Antibody replacements against a Paenibacillus STAS/SEC14 domain protein

Let us begin with a tryptophan. It sits on a helix of our target, a STAS/SEC14 domain-containing protein from Paenibacillus, in a mostly helical site that mixes hydrophobic and charged side chains.

Here is the target: MAIVLDESAWPLVTINLGDQFDRETVDEYIAYWEKLLAGKTRFGIMMIQKGERGERPDREVTKLYMDWCKSHKEQISRSCAGIAVVTASSKLLALYKPVTALSTKKVYGCPGNVFAGEAEAQEWLGALLQKNQ

And here is our starting antibody Fv: VH: EVQLVESGGGLVQPGGSLRLSCAASGFTKSSKNMNWVRQAPGKGLEWVSWIGGSGIITYYADSVKGRFTISRDNAKNSLSLQMNSLRDEDTAVYYCARIPLEKSNRNPDVWGQGTTVTVSS VL: DIQMTQSPSSVSASVGDRVTITCRASQGIYNPRAWYQQKPGKAPKFLIYAISNLASGVPSRFSGSGSGTDFTLTISSLQPEDFATYYCLQKRPALFTFGGGTKVEIK

Predicted starting complex, target first:
């Protein structure tokens, strides 16, 4: 399943990775990051996490993505106002909530959060986008 | 065996347009990432554009951004490059190339024979 | 903005010679390095990937090595069919940077 993007509320970008984060989708996702970073404006990312666990990417896909993030962390921190993960799963919400801010800062250099619904995520990202960071 | 065949090259005046096509053939359905790469006469290889397997994500070299549009039709196993506002420096052989999704190999591995674009005033 | 510097730009050599070509990237991220061979009037041929792995059908006289921003292509005993231009490539999923090329020609 291909990556789904929604830029209609720019500078808010909604990304849905679908049911797979694998060899095919990781390349497209990184390419999209590179496109966003080539722009001159700040943006916020709302990331839709569908459903459930068991869709772990293989180790090489994870390494590819993390290596890219590490090498671009400074650029990401300047352009990305924040990353909000949205999941309807109360289990995943409980799992992610305690660690998301720290892990997002470590990997991307920007604020991170997790929400049960899109409206809350949009409000949170909107506030970050209004700040001059 | 996968083969790539470019077409649509030709002679065009500056400011003109051309549409290049790249047809994939072989036993493997093409949903892989694809490139256009060009080579001006007597010069080295220059990357032009990239398109993801879904056709949704595209990326361009600065030298062609805003003038060239990469697209694909996965039902037909075809790739296109629409080239508008052509300039003398766009004169080159244009190759399409496939990028495999293998664990350790994400480099252009299958290339077409190229199609020649000449922009001459 | 990644730049690749290949050296030398050309080399004159005889059949049987050892030829070494170097390539330096301005950044060492992702770090699979690839090499391509191109003969006049032909499309580039995929030669080496991930620094040291030979592509299918490539003779064992070709080898690659390197780390970080620097890597090399070596032809251990040059054959008549090896006279060509060689390009290094650093790539990200969407962004590719070729070296300027090294022409290996008959002395």
């Amino acid at each position: 399943m291909a990556i789904v993007l929604d830029e209609s509320a720019w500078p808010l970008v909604t990304i849905n990775l679908g049911d797979q984060f694998d060899r095919e989708t990781v390349d497209e996702y990184i390419a999209y990051w590179e496109k966003l970073l080539a722009g001159k404006t700040r943006f916020g990312i709302m990331m839709i996490q569908k459903g459930e666990r068991g869709e772990r990417p293989d180790r090489e896909v994870t390494k590819l993505y993390m290596d890219w993030c590490k090498s671009h962390k400074e650029q990401i921190s300047r352009s990305c106002a924040g990353i909000a993960v949205v999941t309807a799963s109360s289990k995943l919400l409980a799992l992610y909530k305690p660690v998301t801010a720290l892990s997002t800062k470590k990997v991307y250099g920007c604020p991170g959060n997790v929400f049960a619904g899109e409206a809350e995520a949009q409000e949170w990202l909107g506030a970050l986008l209004q700040k001059n960071q | 065996e996968v083969q790539l065949v470019e077409s649509g090259g030709g002679l065009v005046q500056p400011g003109g347009s051309l549409r290049l096509s790249c047809a994939a053939s072989g036993f493997t359905k093409s949903s892989k990432n694809m490139n256009w790469v060009r080579q001006a006469p007597g010069k080295g290889l220059e990357w032009v554009s990239w398109i993801g397997g879904s056709g949704i994500i595209t990326y361009y070299a600065d030298s062609v951004k805003g003038r060239f549009t990469i697209s694909r039709d996965n039902a037909k196993n075809s790739l296109s490059l629409q080239m508008n506002s052509l300039r003398d420096e766009d004169t080159a052989v244009y190759y399409c190339a496939r990028i495999p999704l293998e664990k350790s190999n994400r480099n252009p591995d299958v290339w077409g024979q190229g199609t020649t674009v000449t922009v001459s005033s | 903005d990644i730049q690749m510097t290949q050296s030398p730009s050309s080399v004159s050599a005889s059949v049987g010679d050892r030829v070494t070509i170097t390539c330096r990237a301005s950044q060492g991220i992702y770090n699979p390095r690839a090499w391509y061979q191109q003969k006049p009037g032909k499309a580039p041929k995929f030669l080496i990937y991930a620094i040291s792995n030979l592509a299918s059908g490539v003779p064992s006289r070709f080898s690659g090595s390197g780390s970080g921003t620097d890597f090399t292509l070596t032809i251990s005993s040059l054959q008549p069919e090896d006279f060509a231009t060689y390009y290094c490539l650093q790539k990200r999923p969407a962004l590719f940077t070729f070296g300027g090329g090294t022409k290996v020609e008959i002395k």

Every structure and change in binding I describe is a computed prediction, and none is a measurement. Binder residues always carry the label heavy or light, and all others are the target's. Numbering is sequential along each chain. A script chooses the replacements, making each mutant from the running best.

1. We begin with heavy T58S, in CDR-H2, where the threonine just grazes K35. Introducing serine is predicted to lower binding. No reliable pose emerges, and so faint a contact does little to explain the loss.

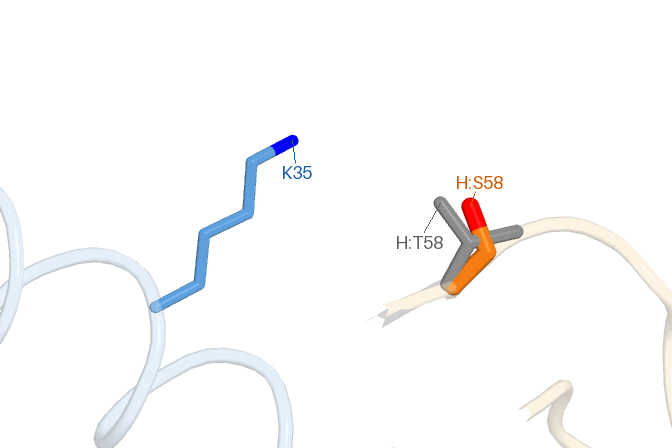
Heavy T58S is shown near K35, with the old side chain gray, the new one orange and target residues blue. Throughout, dashed lines are the polar contacts of just the one model drawn; the discussion ignores those that don't recur across predictions.

2. Heavy G53D replaces a CDR-H2 glycine that brushes E24 and E28. The predicted verdict: a greatly impaired binder. There is no trustworthy pose to inspect, but an added carboxylate would plausibly be crowded here and repelled by the glutamates.

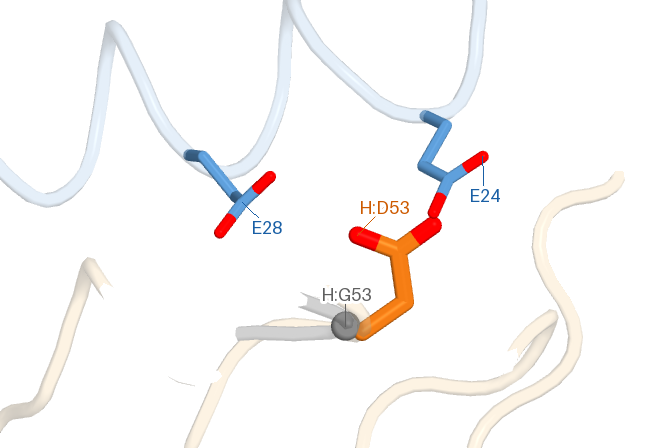
Heavy G53D is laid onto the earlier design's pose, beside E24 and E28.

3. Now take heavy Y59W + light Y30K. The heavy tyrosine rests against E34, while the light one, in CDR-L1, lies against L64 and W68 and hydrogen-bonds to the latter. The pair is expected to lower affinity. Its pose is uncertain; lysine may suit that hydrophobic patch poorly, but either replacement could be responsible.

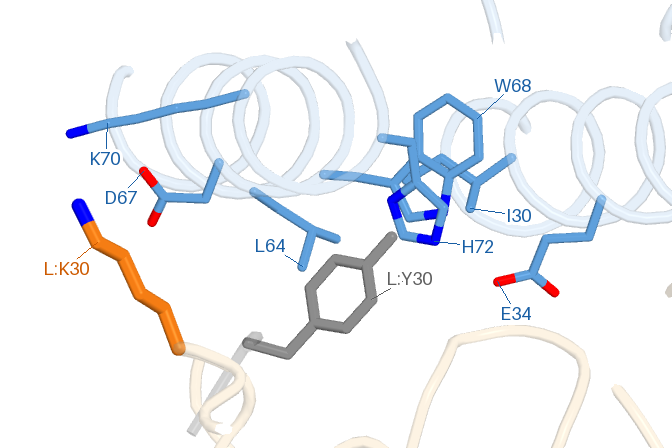
Light Y30K is overlaid on the earlier pose, with target residues including L64, D67 and W68.

4. In heavy W50I + light P93Y, we replace a CDR-H2 tryptophan covering E28 and A31 and a CDR-L3 proline touching D27 and I30. Introducing both is predicted to lower binding sharply. Isoleucine may leave a gap where the broad ring lies, but we have no dependable pose and cannot separate the effects.

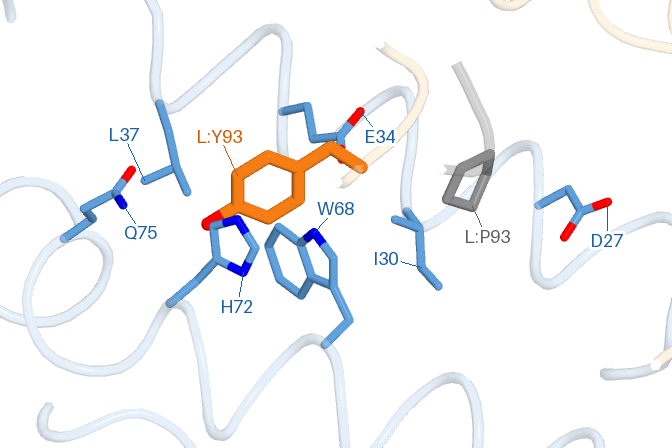
Light P93Y is placed on the earlier pose, with D27, I30, E34 and W68 among its surroundings.

5. Consider heavy R106K + light P32E. The CDR-H3 arginine forms a salt bridge with D27 and a hydrogen bond to the backbone of R23, close to that residue's own positive charge. The CDR-L1 proline has no lasting contact. The predicted verdict: an improved binder, which becomes the running best. The pose shifts, with heavy K106 off the target and light E32 grazing R23. Heavy K32 and heavy N33 engage E24, while several old contacts, including heavy N33's bond to D27, disappear. Better charge matching around R23 is a likely reason, and both replacements could contribute.

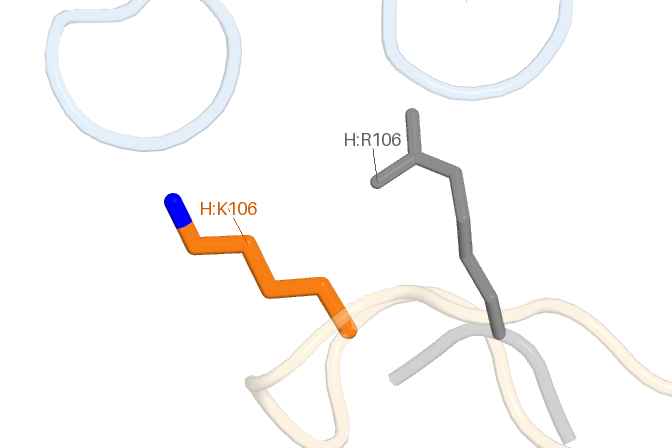
Heavy R106K is shown with the earlier binder laid onto the mutant's pose and no target residue near enough to draw.

6. Heavy L101I + heavy D109S alters CDR-H3. The leucine now leans on D27 and hydrogen-bonds through its backbone to R23; the aspartate has no regular target partner. The pair is expected to raise affinity, and we carry both forward. Neither new residue holds the target. Instead, heavy N107 bonds to E24 and light K91 forms a salt bridge with D27, albeit near the positive R23, while light R92 loses its bridge to E34. The benefit therefore seems indirect.

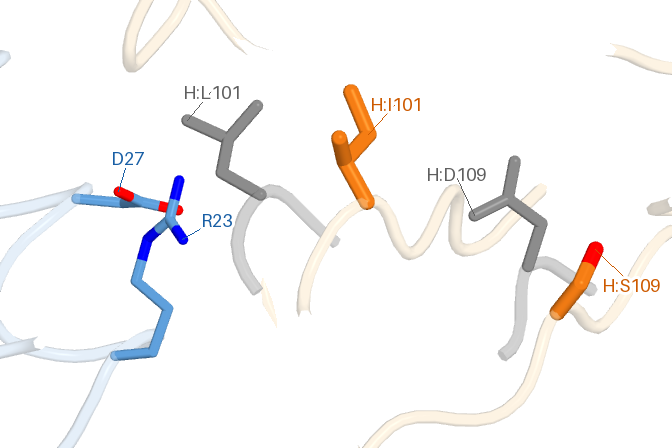
Heavy L101I + heavy D109S is shown with R23 and D27.

7. In heavy G52P + heavy I56V, both in CDR-H2, the original glycine skims E28 and the isoleucine touches L5. Introducing the pair is predicted to lower binding. Valine still reaches L5, proline meets E28, and light R92 regains E34. However, heavy W50 loses its contact with E28, as do the backbones of heavy G53 and heavy S54. Proline may distort the loop around that glutamate.

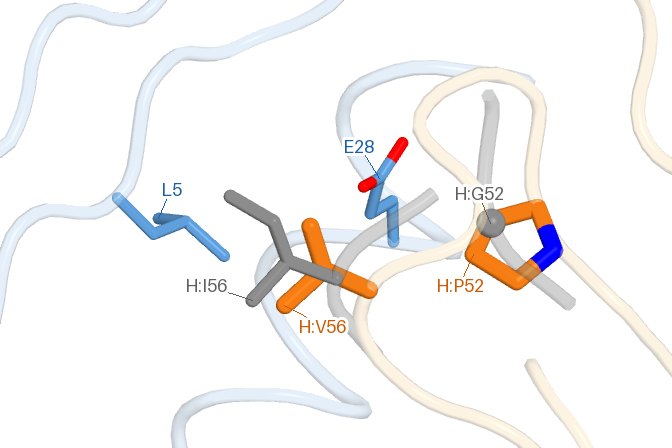
Heavy G52P + heavy I56V appears beside L5 and E28.

8. Now look at heavy I57Y + heavy Y59R. The isoleucine nestles among L5, A31 and Y32, and the tyrosine rests on A31 and bonds to its backbone. The computed verdict: a severely impaired binder. The pose is unresolved, so crowding at heavy 57 and repulsion between the arginine and K35 are only possibilities.

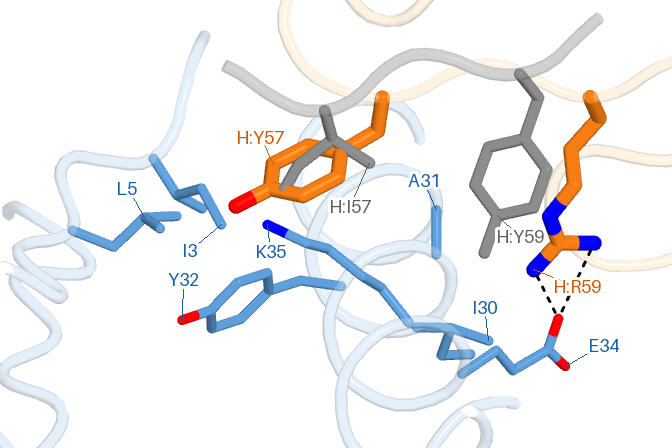
Heavy I57Y + heavy Y59R is drawn with target residues including L5, A31, Y32 and K35.

9. Heavy K32Y + heavy G52Y replaces a CDR-H1 lysine lying against E24 and the glycine that skims E28. This mutant is expected to have much lower affinity. It has no reliable pose. Together with mutant 7, it suggests little room at heavy 52, though neither tests that position alone.

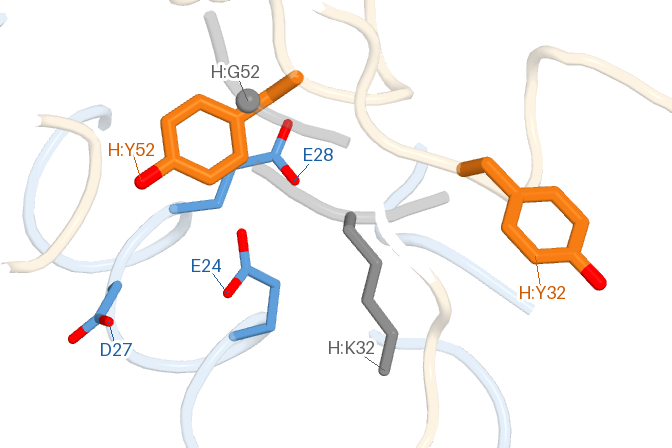
Heavy K32Y + heavy G52Y is shown with E24, D27 and E28.

10. Light P93F changes just the proline that touches D27 and I30. Introducing phenylalanine is predicted to raise binding, and this becomes the running best. The ring keeps I30 and reaches L64 and W68. Light Y30 gains a hydrogen bond to S71 and light R92 bridges to E34 again, although heavy N107 loses its bond to E24 and heavy E102 approaches the like-charged D27. Covering the hydrophobic patch probably drives the gain. Mutant 4 may thus suffer from heavy W50I, from tyrosine's extra hydroxyl, or from both.

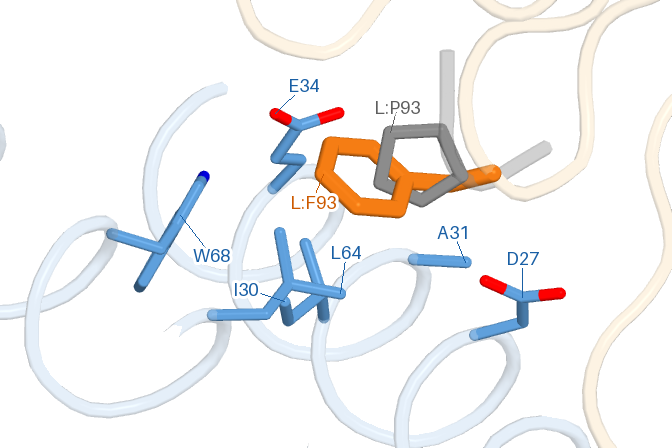
Light P93F is shown among D27, I30, A31, E34, L64 and W68.

11. Light F93S trades that ring, with its hold on I30, L64 and W68, for a small polar side chain. The predicted verdict: an impaired binder. Serine hydrogen-bonds to E34, but light Y30 also comes away from L64 and W68. The new bond apparently cannot repay the lost packing.

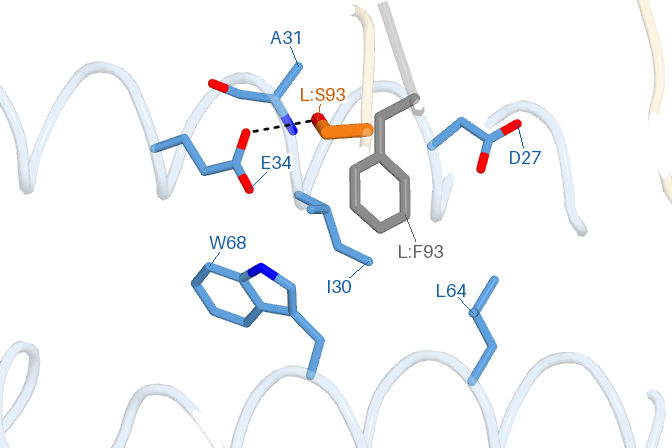
Light F93S is shown with target residues including I30, E34, L64 and W68.

12. Heavy S54V + heavy I57L returns us to CDR-H2. The serine touches I3 and bonds to E28 through both backbone and hydroxyl; the isoleucine contacts L5, E28, A31 and Y32. The pair is expected to lower affinity. Valine keeps only I3, and leucine no longer reaches L5. Either the missing hydrogen bonds or the poorer fit could account for the drop.

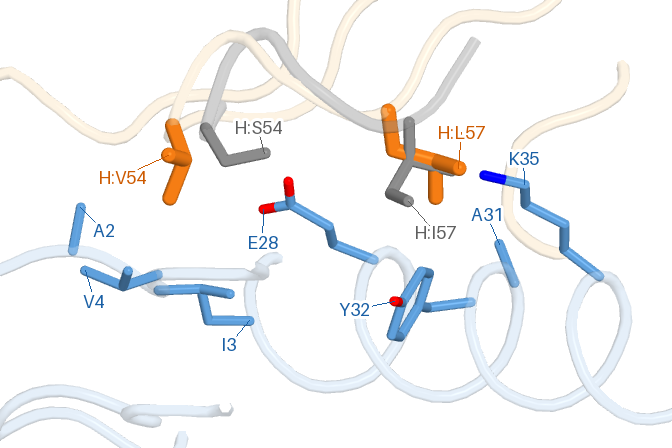
Heavy S54V + heavy I57L appears with neighbours including I3, E28, A31 and Y32.

13. Heavy S54W + light F93L replaces the same E28-bonded serine and the ring on I30, L64 and W68. Introducing both is predicted to lower binding greatly. The pose shifts. Tryptophan lies against I3 and E28, and its loop makes further backbone bonds to E28, but leucine sits on E34, off the patch, and light Y30 loses S71. Leaving the patch may be costly, though the tryptophan's bulk could also matter.

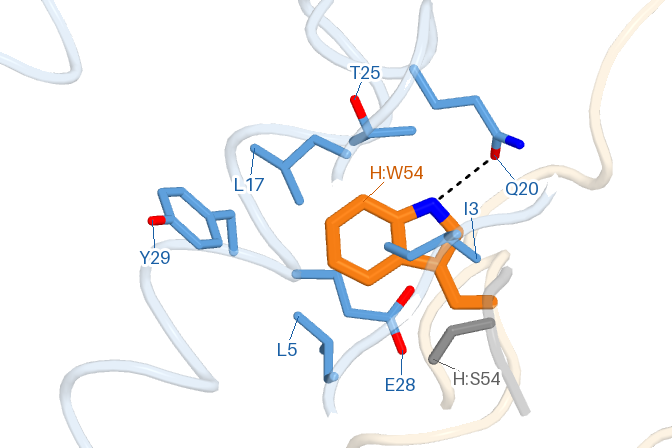
Heavy S54W is drawn with target residues including I3, L5, E28 and Y29.

14. In heavy G53V + heavy S54N, both original residues hydrogen-bond to E28, and the serine also touches I3. The computed verdict: a much weaker binder. Valine keeps a backbone bond to E28 and meets A2, while asparagine leaves E28 for I3 and V4, bonding to the backbone of I3. These N-terminal contacts seem a poor substitute for the serine's grip on E28, although valine may share the blame.

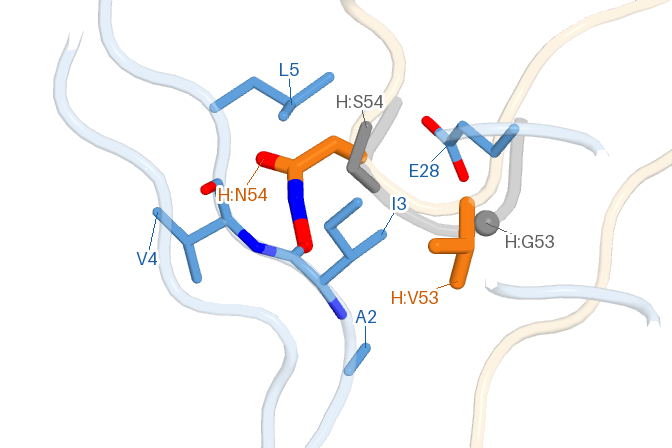
Heavy G53V + heavy S54N is shown beside A2, I3, V4, L5 and E28.

15. Heavy N107S shortens a CDR-H3 asparagine that by now only brushes E24. It is expected to leave affinity about the same, and the running best keeps asparagine. Serine makes no persistent contact, so there is probably little to lose here.

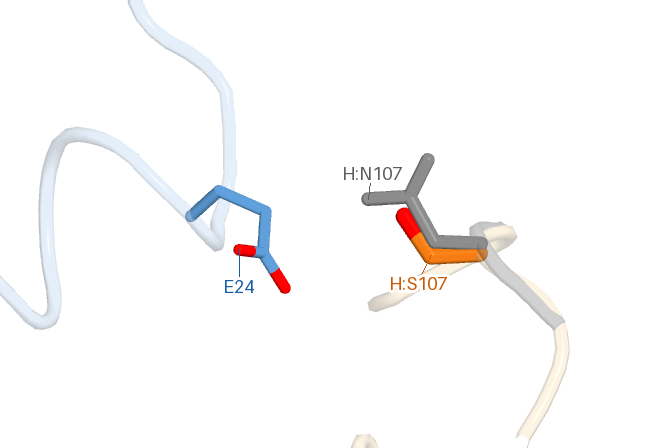
Heavy N107S is shown with E24.

16. Light F93R puts a long, charged side chain in place of the ring on I30, L64 and W68. Introducing arginine is predicted to lower binding. It lies along D27 and I30 and forms a salt bridge with E34, but misses L64 and W68, and light Y30 loses W68 and S71. As with serine, a polar gain seems worth less than the packing surrendered.

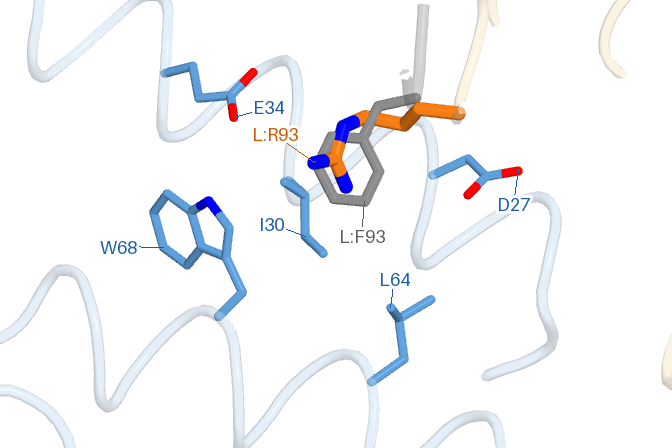
Light F93R appears among D27, I30, E34, L64 and W68.

17. Light E32G removes a glutamate that now forms a salt bridge with R23. The predicted verdict: an impaired binder. Glycine has no stable contact, and although the backbone of light N31 picks up R23, light Y30 slips off L64 and W68. The bridge may therefore both attract the target and steady CDR-L1.

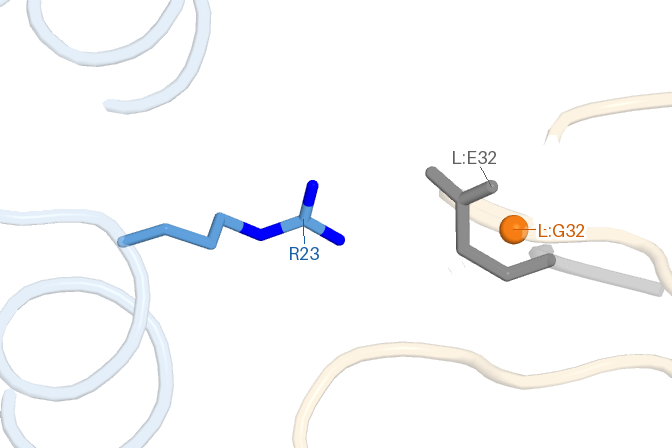
Light E32G is shown beside R23.

The overall best is mutant 10, predicted to bind far better than the start, with a confidently modelled interface. It carries heavy L101I + heavy R106K + heavy D109S + light P32E + light P93F.

Here is its sequence: VH: EVQLVESGGGLVQPGGSLRLSCAASGFTKSSKNMNWVRQAPGKGLEWVSWIGGSGIITYYADSVKGRFTISRDNAKNSLSLQMNSLRDEDTAVYYCARIPIEKSNKNPSVWGQGTTVTVSS VL: DIQMTQSPSSVSASVGDRVTITCRASQGIYNERAWYQQKPGKAPKFLIYAISNLASGVPSRFSGSGSGTDFTLTISSLQPEDFATYYCLQKRFALFTFGGGTKVEIK

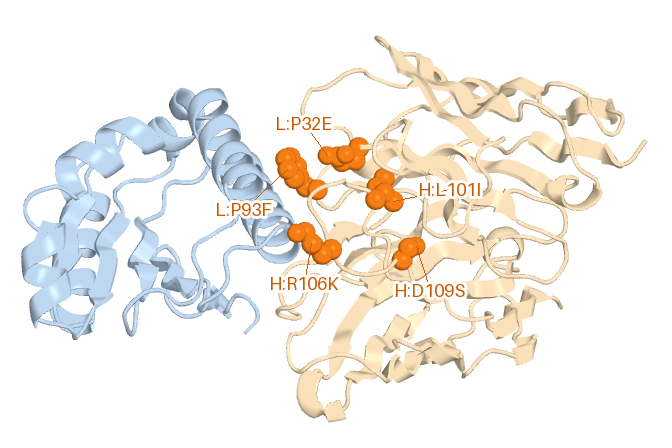
The whole final complex shows the target in pale blue, the binder in pale orange and side chains that differ from the start as orange spheres.

So what does this target want? On the light chain, the predictions favor phenylalanine at light 93 over I30, L64 and W68, with light Y30 alongside. They also favor complementary charges: light E32 for R23, which is tested on its own, and, judging from contacts only, light K91 for D27 and light R92 for E34.

On the heavy chain, they favor a compact loop around E28, with glycines at heavy 52 and heavy 53 and a hydrogen-bonding serine at heavy 54. Around it, heavy W50, heavy I56, heavy I57 and heavy Y59 supply aromatic and branched side chains to cover L5, A31 and Y32, though that evidence comes from paired replacements. Threonine is preferred to serine at heavy 58, while heavy 107 tolerates serine.

Finally, the predictions argue against bulk or negative charge in the loop facing E28, probably against crowding R23 with positive charge, and against giving up the packing on W68 for a polar bond to E34.